Designing a minibinder against a polymerase beta nucleotidyltransferase domain-containing protein

Target, from the Patescibacteria group: MDIRLSEKSKQELTALGVGVLYLYGSRAQGTAYENSDYDVGVVFTDPKKAHLDIHSYNELYNVLSAIFPDMLHGPKLDIAILQRANAKLQMDAVQYGAVLFESDPRVRADYEESIIKRYDDYRFLEREYEDATFTAFSAPPEYV

Starting binder: MTEDLSPSERASLFFDLILDLVDAHEDGDHDLKDAILEFLEEEFGEEKTRIHATRALRHRRRRRQ

Co-folded model of the target and the binder:
């Protein structure tokens, strides 16, 4: 899928504070069906803007829906505010997503570096948690 | 709310909150740190929270070197 943003769309995304826009999920990985949803991940330049009210969310939705003309008659636009998502979802977008828009290459680079580091920490904790959980529940007491 | 989560979902929440706690600690955001710590201790226990927060801090220090 070759999705191209107009200059108007780029200006509107910048005005809304969007720093990076990813297409991720099945369409980015080439496993999508014709009517599959568009999974779109949004990163704001200022992370505090990731907490949108309904008005701001509707503005974002309207701008993004214009990027996917005519092909949206069946499929839906599924927007994830990546800075509010869990580490696994953010890493999926960073690792396997296609970048549809970036306001500044440095914003994207900084975001991706932070997510890679956070996911490394997440995986470390996940491994330690699983080992500790199995030990606590599975090991018989030695004193019996 | 958290009681409706699967074990896998609870574990993911725990890991994300531990990392948020450590971030708040390193940023010097004492109010946020205390709020996250209180929630973690209530939902997952003091001992478990302390152990994993300590491990996360040690892991980050090693990576920075």
């Amino acid at each position: 899928m070759d999705i191209r943003l107009s200059e108007k769309s780029k200006q509107e995304l910048t005005a809304l504070g969007v720093g990076v826009l990813y297409l991720y999920g099945s369409r980015a990985q080439g496993t999508a069906y014709e009517n599959s949803d568009y999974d779109v991940g949004v990163v704001f330049t200022d992370p505090k803007k990731a907490h949108l009210d309904i008005h701001s969310y509707n503005e974002l939705y309207n701008v993004l829906s214009a990027i996917f003309p005519d092909m949206l008659h069946g499929p839906k636009l599924d927007i994830a505010i990546l800075q509010r998502a869990n580490a696994k979802l953010q890493m999926d977008a960073v690792q396997y997503g296609a970048v549809l828009f970036e306001s500044d290459p440095r914003v994207r680079a900084d975001y991706e570096e932070s997510i890679i580091k956070r996911y490394d920490d997440y995986r470390f904790l996940e491994r330690e948690y699983e080992d500790a959980t199995f030990t606590a529940f599975s090991a018989p007491p030695e004193y019996v | 709310m958290t009681e409706d989560l699967s074990p896998s979902e609870r574990a993911s929440l725990f890991f994300d909150l531990i990392l948020d706690l450590v971030d708040a600690h390193e940023d010097g955001d004492h109010d946020l740190k205390d709020a996250i710590l209180e929630f973690l201790e209530e939902e997952f226990g003091e001992e478990k929270t302390r152990i994993h927060a300590t491990r996360a801090l040690r892991h980050r220090r090693r990576r920075r070197q």

All structures and binding effects described here are computed predictions, not measurements.

1. Problem: Asp16, in the binder's first helix, lies against target Asn86 and Tyr122 and forms a salt bridge with target Arg118. What does Asp16→Phe do? Solution: The mutant ranks far lower than the starting design, with no reliable binding mode. A bulky, uncharged ring probably suits this polar spot poorly.

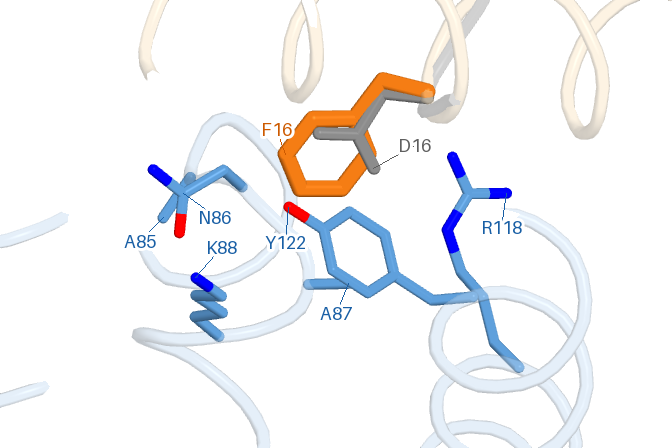
Asp16→Phe near target Asn86, Arg118 and Tyr122, with the old side chain gray, the new one orange and target residues blue. The close-ups each come from a single predicted structure, whose polar contacts are dashed; the description keeps to bonds found in a majority of the models.

2. Problem: Binder Phe15 rests on target Tyr122, Leu125, Glu126 and Tyr129, while Arg55, in the third helix, touches target Phe124 and pairs with Glu128. How does Phe15→Glu/Arg55→Tyr fare? Solution: It ranks far lower, and its placement is uncertain. Charging a hydrophobic contact and removing a salt bridge could each contribute.

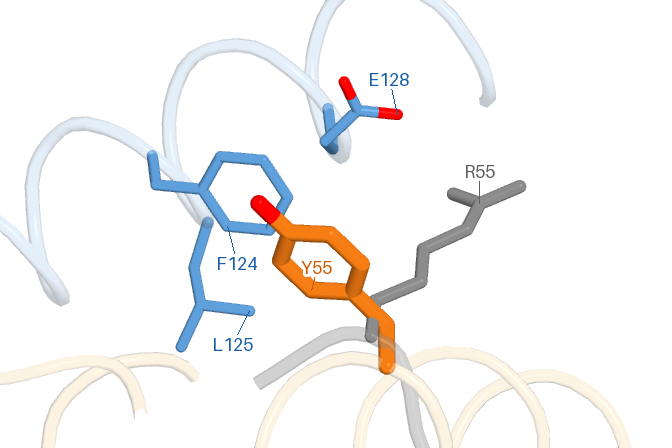
Arg55→Tyr beside target Phe124, Leu125 and Glu128.

3. Problem: Binder Asp20 and Arg60 form salt bridges with target Arg118 and Asp121, respectively. What follows from Asp20→Ser/Arg60→Leu? Solution: The pair is predicted to impair binding severely, leaving no dependable pose. Neither replacement can pair charges, though their separate costs are unknown.

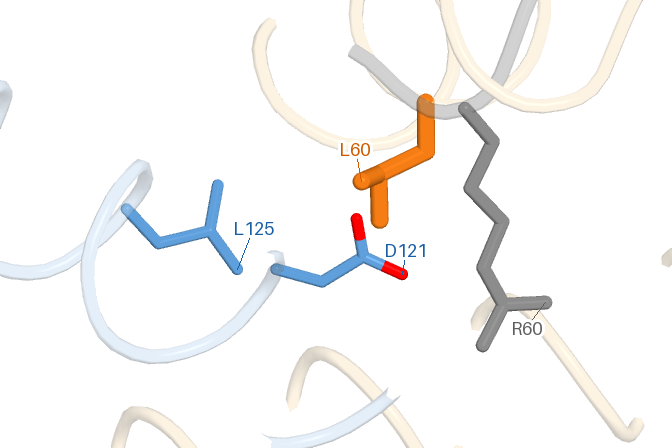
Arg60→Leu near target Asp121 and Leu125.

4. Problem: What if Phe15→Asp alone replaces the ring lying on target Tyr122, Leu125, Glu126 and Tyr129? Solution: The mutant ranks far lower and cannot be placed with confidence. A short carboxylate likely covers this largely hydrophobic patch poorly and may repel Glu126.

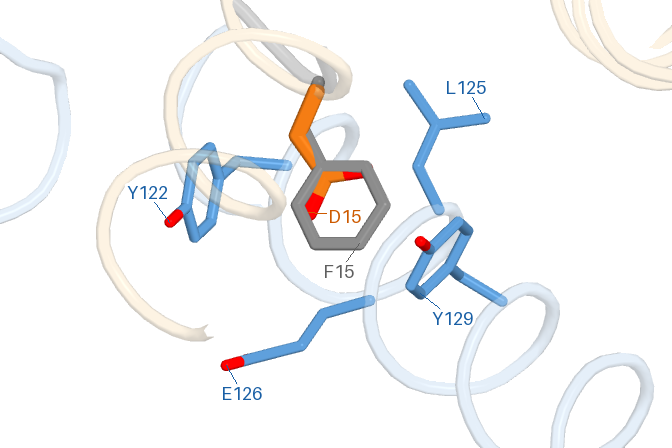
Phe15→Asp with target Tyr122, Leu125, Glu126 and Tyr129.

5. Problem: Ser12, in the first helix, hydrogen-bonds to target Tyr122. Does Ser12→Thr matter? Solution: The ranking is about the same, so serine stays. Threonine retains the hydroxyl and its hydrogen bond, and an added contact with target Asn86 brings no evident benefit.

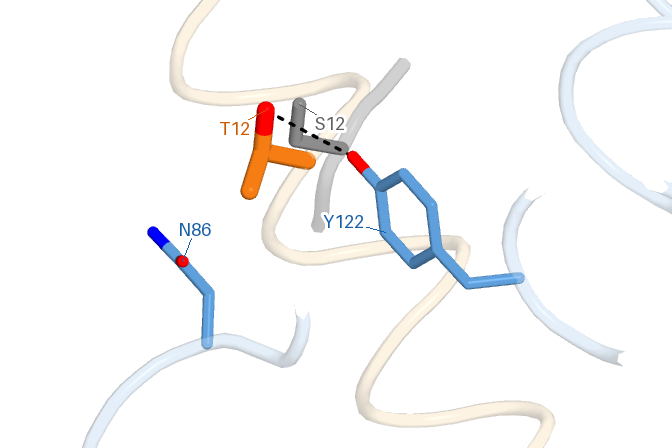
Ser12→Thr beside target Asn86 and Tyr122.

6. Problem: Ser12→Asn/Asp16→Leu alters the binder's hydrogen-bond partner for target Tyr122 and an acid paired with target Arg118. What results? Solution: The mutant ranks lower. The binder shifts, putting Asn12 against target Ala85 and Asn86, Leu16 against Gln83 and Tyr122, and Leu13 and Leu17 against His51. This new packing apparently cannot replace the lost hydrogen bond and salt bridge.

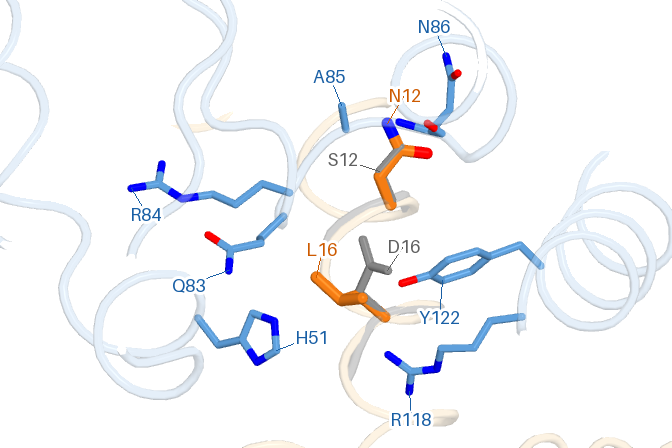
Ser12→Asn/Asp16→Leu near target Gln83, Asn86, Arg118 and Tyr122.

7. Problem: Binder Phe15 covers the target patch from Tyr122 to Tyr129, and Arg63, in the third helix, contacts target Lys117 and pairs with Asp120 and Asp121. What is the effect of Phe15→Tyr/Arg63→Asp? Solution: It is predicted to impair binding. In a shifted pose, Tyr15 misses Tyr129 and Asp63 sits near the like-charged Asp120. Repulsion is plausible, but neither mutation is tested alone.

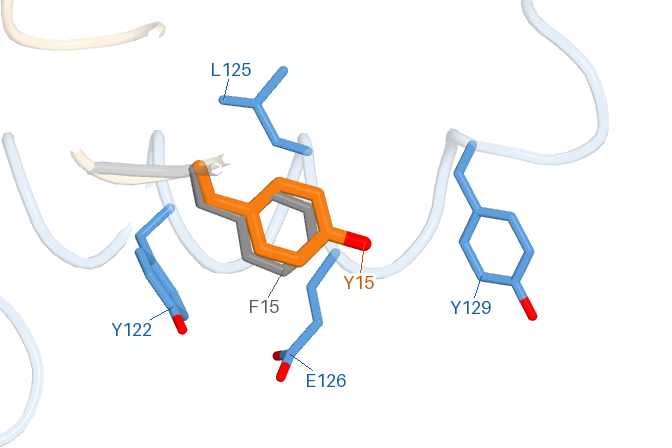
Phe15→Tyr with target Tyr122, Leu125, Glu126 and Tyr129.

8. Problem: How does Asp20→Thr/Arg60→Lys affect a binder whose original residues pair with target Arg118 and Asp121? Solution: It ranks far lower, without a credible pose. Keeping a positive charge at 60 is not sufficient here; lysine's different geometry, the loss of the acid at 20, or both may be responsible.

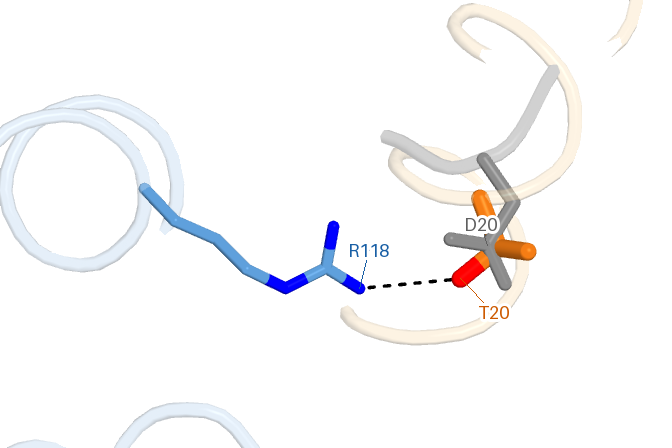
Asp20→Thr near target Arg118.

9. Problem: Phe15→His puts a smaller ring where the binder meets target Tyr122, Leu125, Glu126 and Tyr129. How does it compare? Solution: It ranks lower. His15 touches the same residues, and binder His59 gains a hydrogen bond to target Asp121, so the contacts alone do not explain the drop. Histidine's greater polarity may.

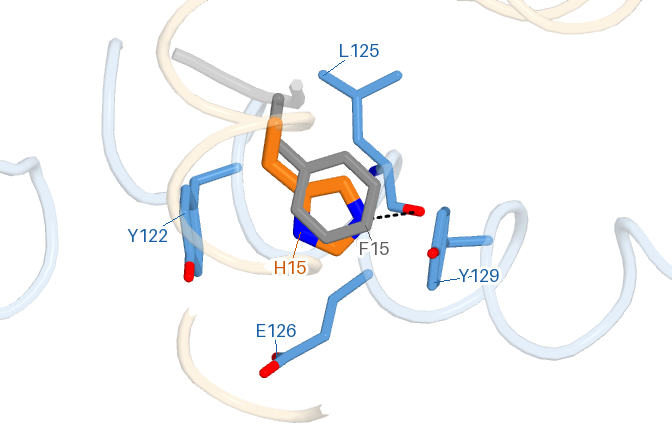
Phe15→His among target Tyr122, Leu125, Glu126 and Tyr129.

10. Problem: In the third helix, Arg55 pairs with target Glu128, His59 hydrogen-bonds to target Asp120, and both touch Phe124. What comes of Arg55→His/His59→Tyr? Solution: Binding is predicted to be greatly impaired, and no convincing complex emerges. Histidine is short and mostly neutral for pairing with Glu128, while tyrosine may crowd position 59; either could matter.

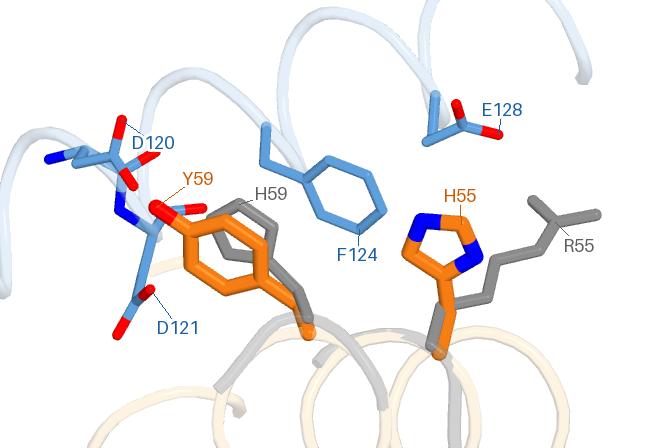
Arg55→His/His59→Tyr with target Asp120, Asp121, Phe124 and Glu128.

11. Problem: Lys48, in the third helix, only grazes target Tyr129. What does Lys48→Arg change? Solution: The ranking hardly moves, and the starting design remains the best design so far. Arginine reaches target Phe137, but this peripheral contact seems to add little.

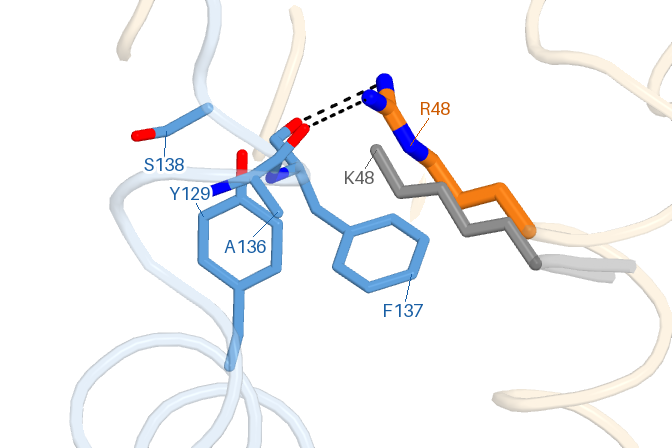
Lys48→Arg near target Tyr129 and Phe137.

12. Problem: Asp16→Glu lengthens the binder acid that touches target Asn86 and Tyr122 and pairs with Arg118. What happens? Solution: The mutation is predicted to improve binding, and this mutant becomes the best design so far. Glu16 keeps those contacts and adds a hydrogen bond to the backbone of target Ala87. The extra methylene probably supplies the reach without sacrificing the charge.

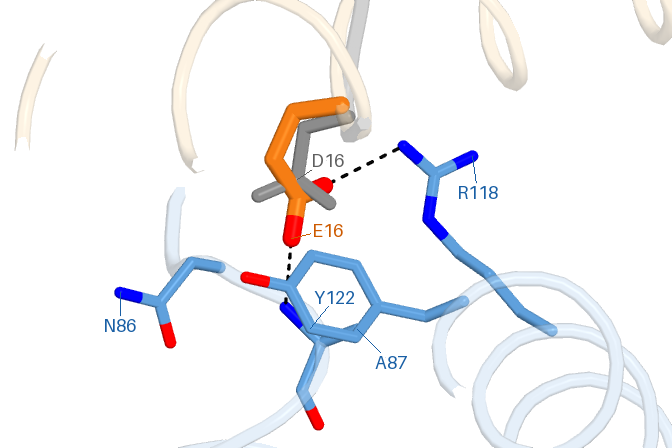
Asp16→Glu with target Asn86, Ala87, Arg118 and Tyr122.

13. Problem: With Glu16 in place, binder Phe15 still rests on target Tyr122, Leu125, Glu126 and Tyr129. How does Phe15→His fare now? Solution: It ranks far lower than the best design so far. His15 loses Tyr129, and binder His52 loses target Leu125. Again, a polar ring seems a poor match for this surface.

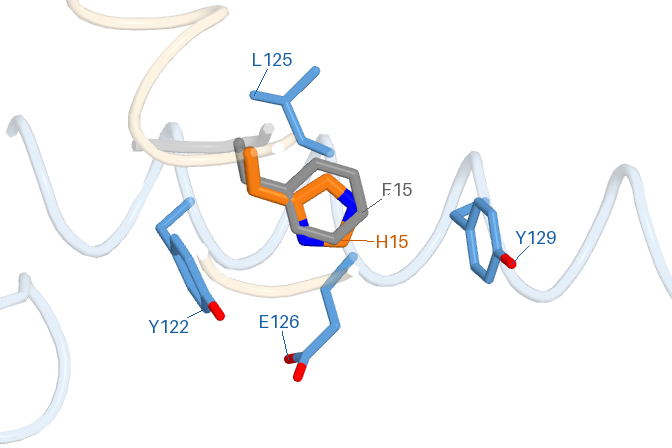
Phe15→His beside target Tyr122, Leu125, Glu126 and Tyr129.

14. Problem: Phe15→Leu/Asp20→Asn changes the binder's ring on the Tyr122–Tyr129 patch of the target and an acid paired with target Arg118. Where does it rank? Solution: It is about level with the best design so far and is not kept. Leu15 misses Tyr129, Asn20 hydrogen-bonds to Arg118, and nearby contacts rearrange, with binder Lys48 now hydrogen-bonding to Tyr129. This suggests that hydrophobicity matters more than aromaticity at 15, and that a neutral partner can serve at 20.

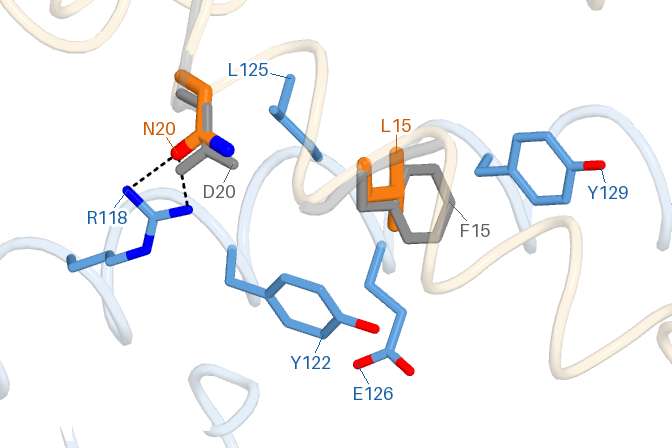
Phe15→Leu/Asp20→Asn with target Arg118, Tyr122, Leu125 and Tyr129.

15. Problem: Binder Phe15 occupies the same target patch, and Arg63 currently pairs with target Asp120. What does Phe15→Pro/Arg63→Gln do? Solution: The mutant ranks far lower. The pose moves, Pro15 misses Tyr129, Gln63 scarcely reaches Asp120, and binder Ser12 loses its hydrogen bond to Tyr122. Proline may distort the helix, and glutamine cannot form the salt bridge.

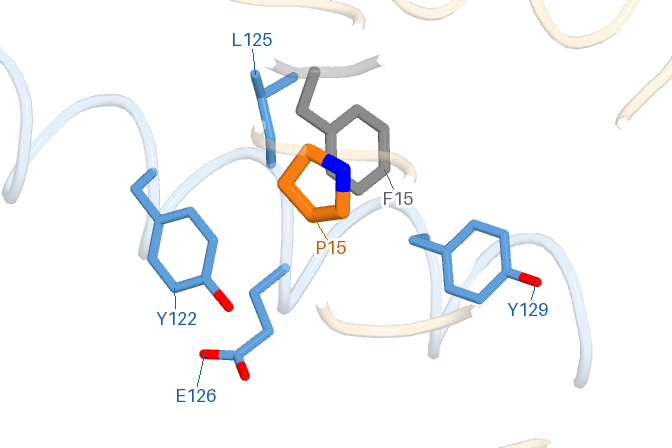
Phe15→Pro with target Tyr122, Leu125, Glu126 and Tyr129.

16. Problem: In the third helix, His52 touches target Leu125, while Ala56 just brushes target Phe124 and Leu125. What is the result of His52→Tyr/Ala56→Leu? Solution: It ranks higher, and both mutations join Glu16 in the best design so far. Tyr52 lies against target Leu125, Glu128 and Tyr129, and Leu56 against Asp121 and Leu125. The larger side chains likely fill space around Leu125, though the gain cannot be assigned to either alone.

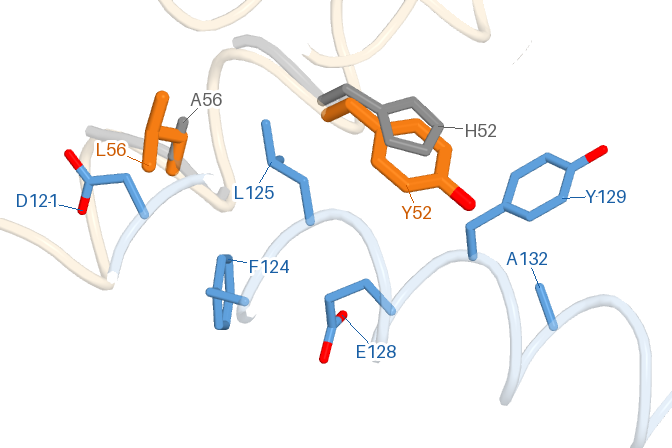
His52→Tyr/Ala56→Leu with target Asp121, Leu125, Glu128 and Tyr129.

17. Problem: Binder Lys48 now rests on target Tyr129, and Arg55 touches target Phe124 and pairs with Glu128. How does Lys48→Met/Arg55→Lys compare? Solution: Predicted binding is essentially unchanged, so neither mutation is kept. Met48 makes only glancing contact with Tyr129, and binder Tyr52 loses Leu125. Lys55 preserves both packing and salt bridge, which may explain the tolerance.

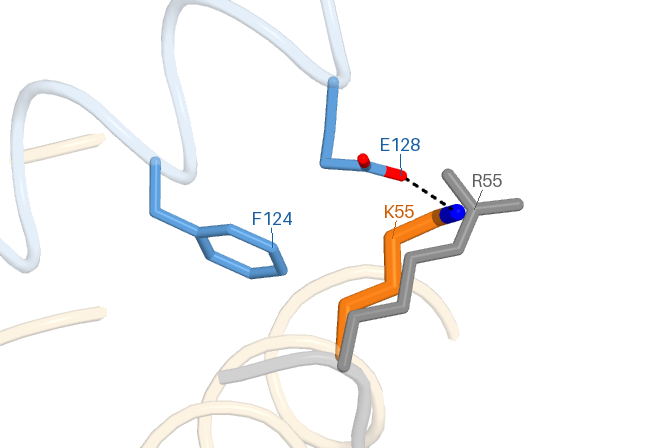
Arg55→Lys beside target Phe124 and Glu128.

The best design overall carries Asp16→Glu/His52→Tyr/Ala56→Leu. It ranks far higher than the starting design, and its interface is predicted with confidence.

Final binder: MTEDLSPSERASLFFELILDLVDAHEDGDHDLKDAILEFLEEEFGEEKTRIYATRLLRHRRRRRQ

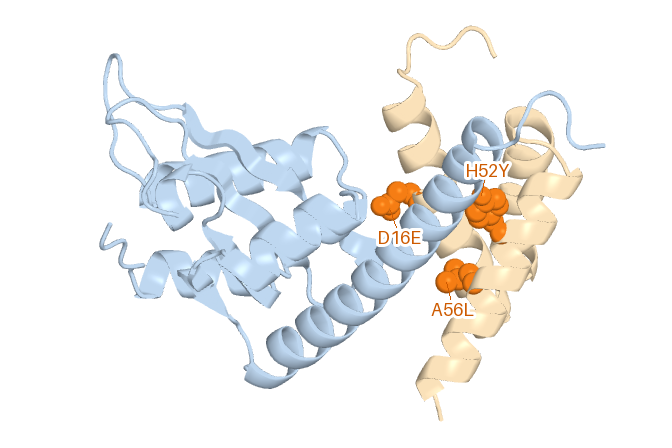
The final complex, with the target pale blue, the binder pale orange and the side chains changed from the start as orange spheres.

The predictions favor a binder that covers target Tyr122, Leu125 and Tyr129 with hydrophobic side chains. Position 15 suits phenylalanine, with leucine tolerated alongside Asn20. Ala11, Ile18 and Leu19 supply untested supporting contacts, and Tyr52 with Leu56 extends the packing.

Around this core, the predictions favor complementary charges. Binder Glu16, Asp20 and Asp23 surround target Arg118, with glutamate preferred at 16, where it also reaches the Ala87 backbone. Arginine or lysine at 55 meets target Glu128, and arginines at 60 and 63 meet target Asp120 and Asp121. Serine or threonine at 12 hydrogen-bonds to target Tyr122, and His59 to Asp120. Position 48 appears permissive.

The predictions argue against acids or histidine at 15 and hydrophobic residues at 16. Proline at 15, and replacements of His59, Arg60 or Arg63, also look risky, although that evidence comes only from paired mutations.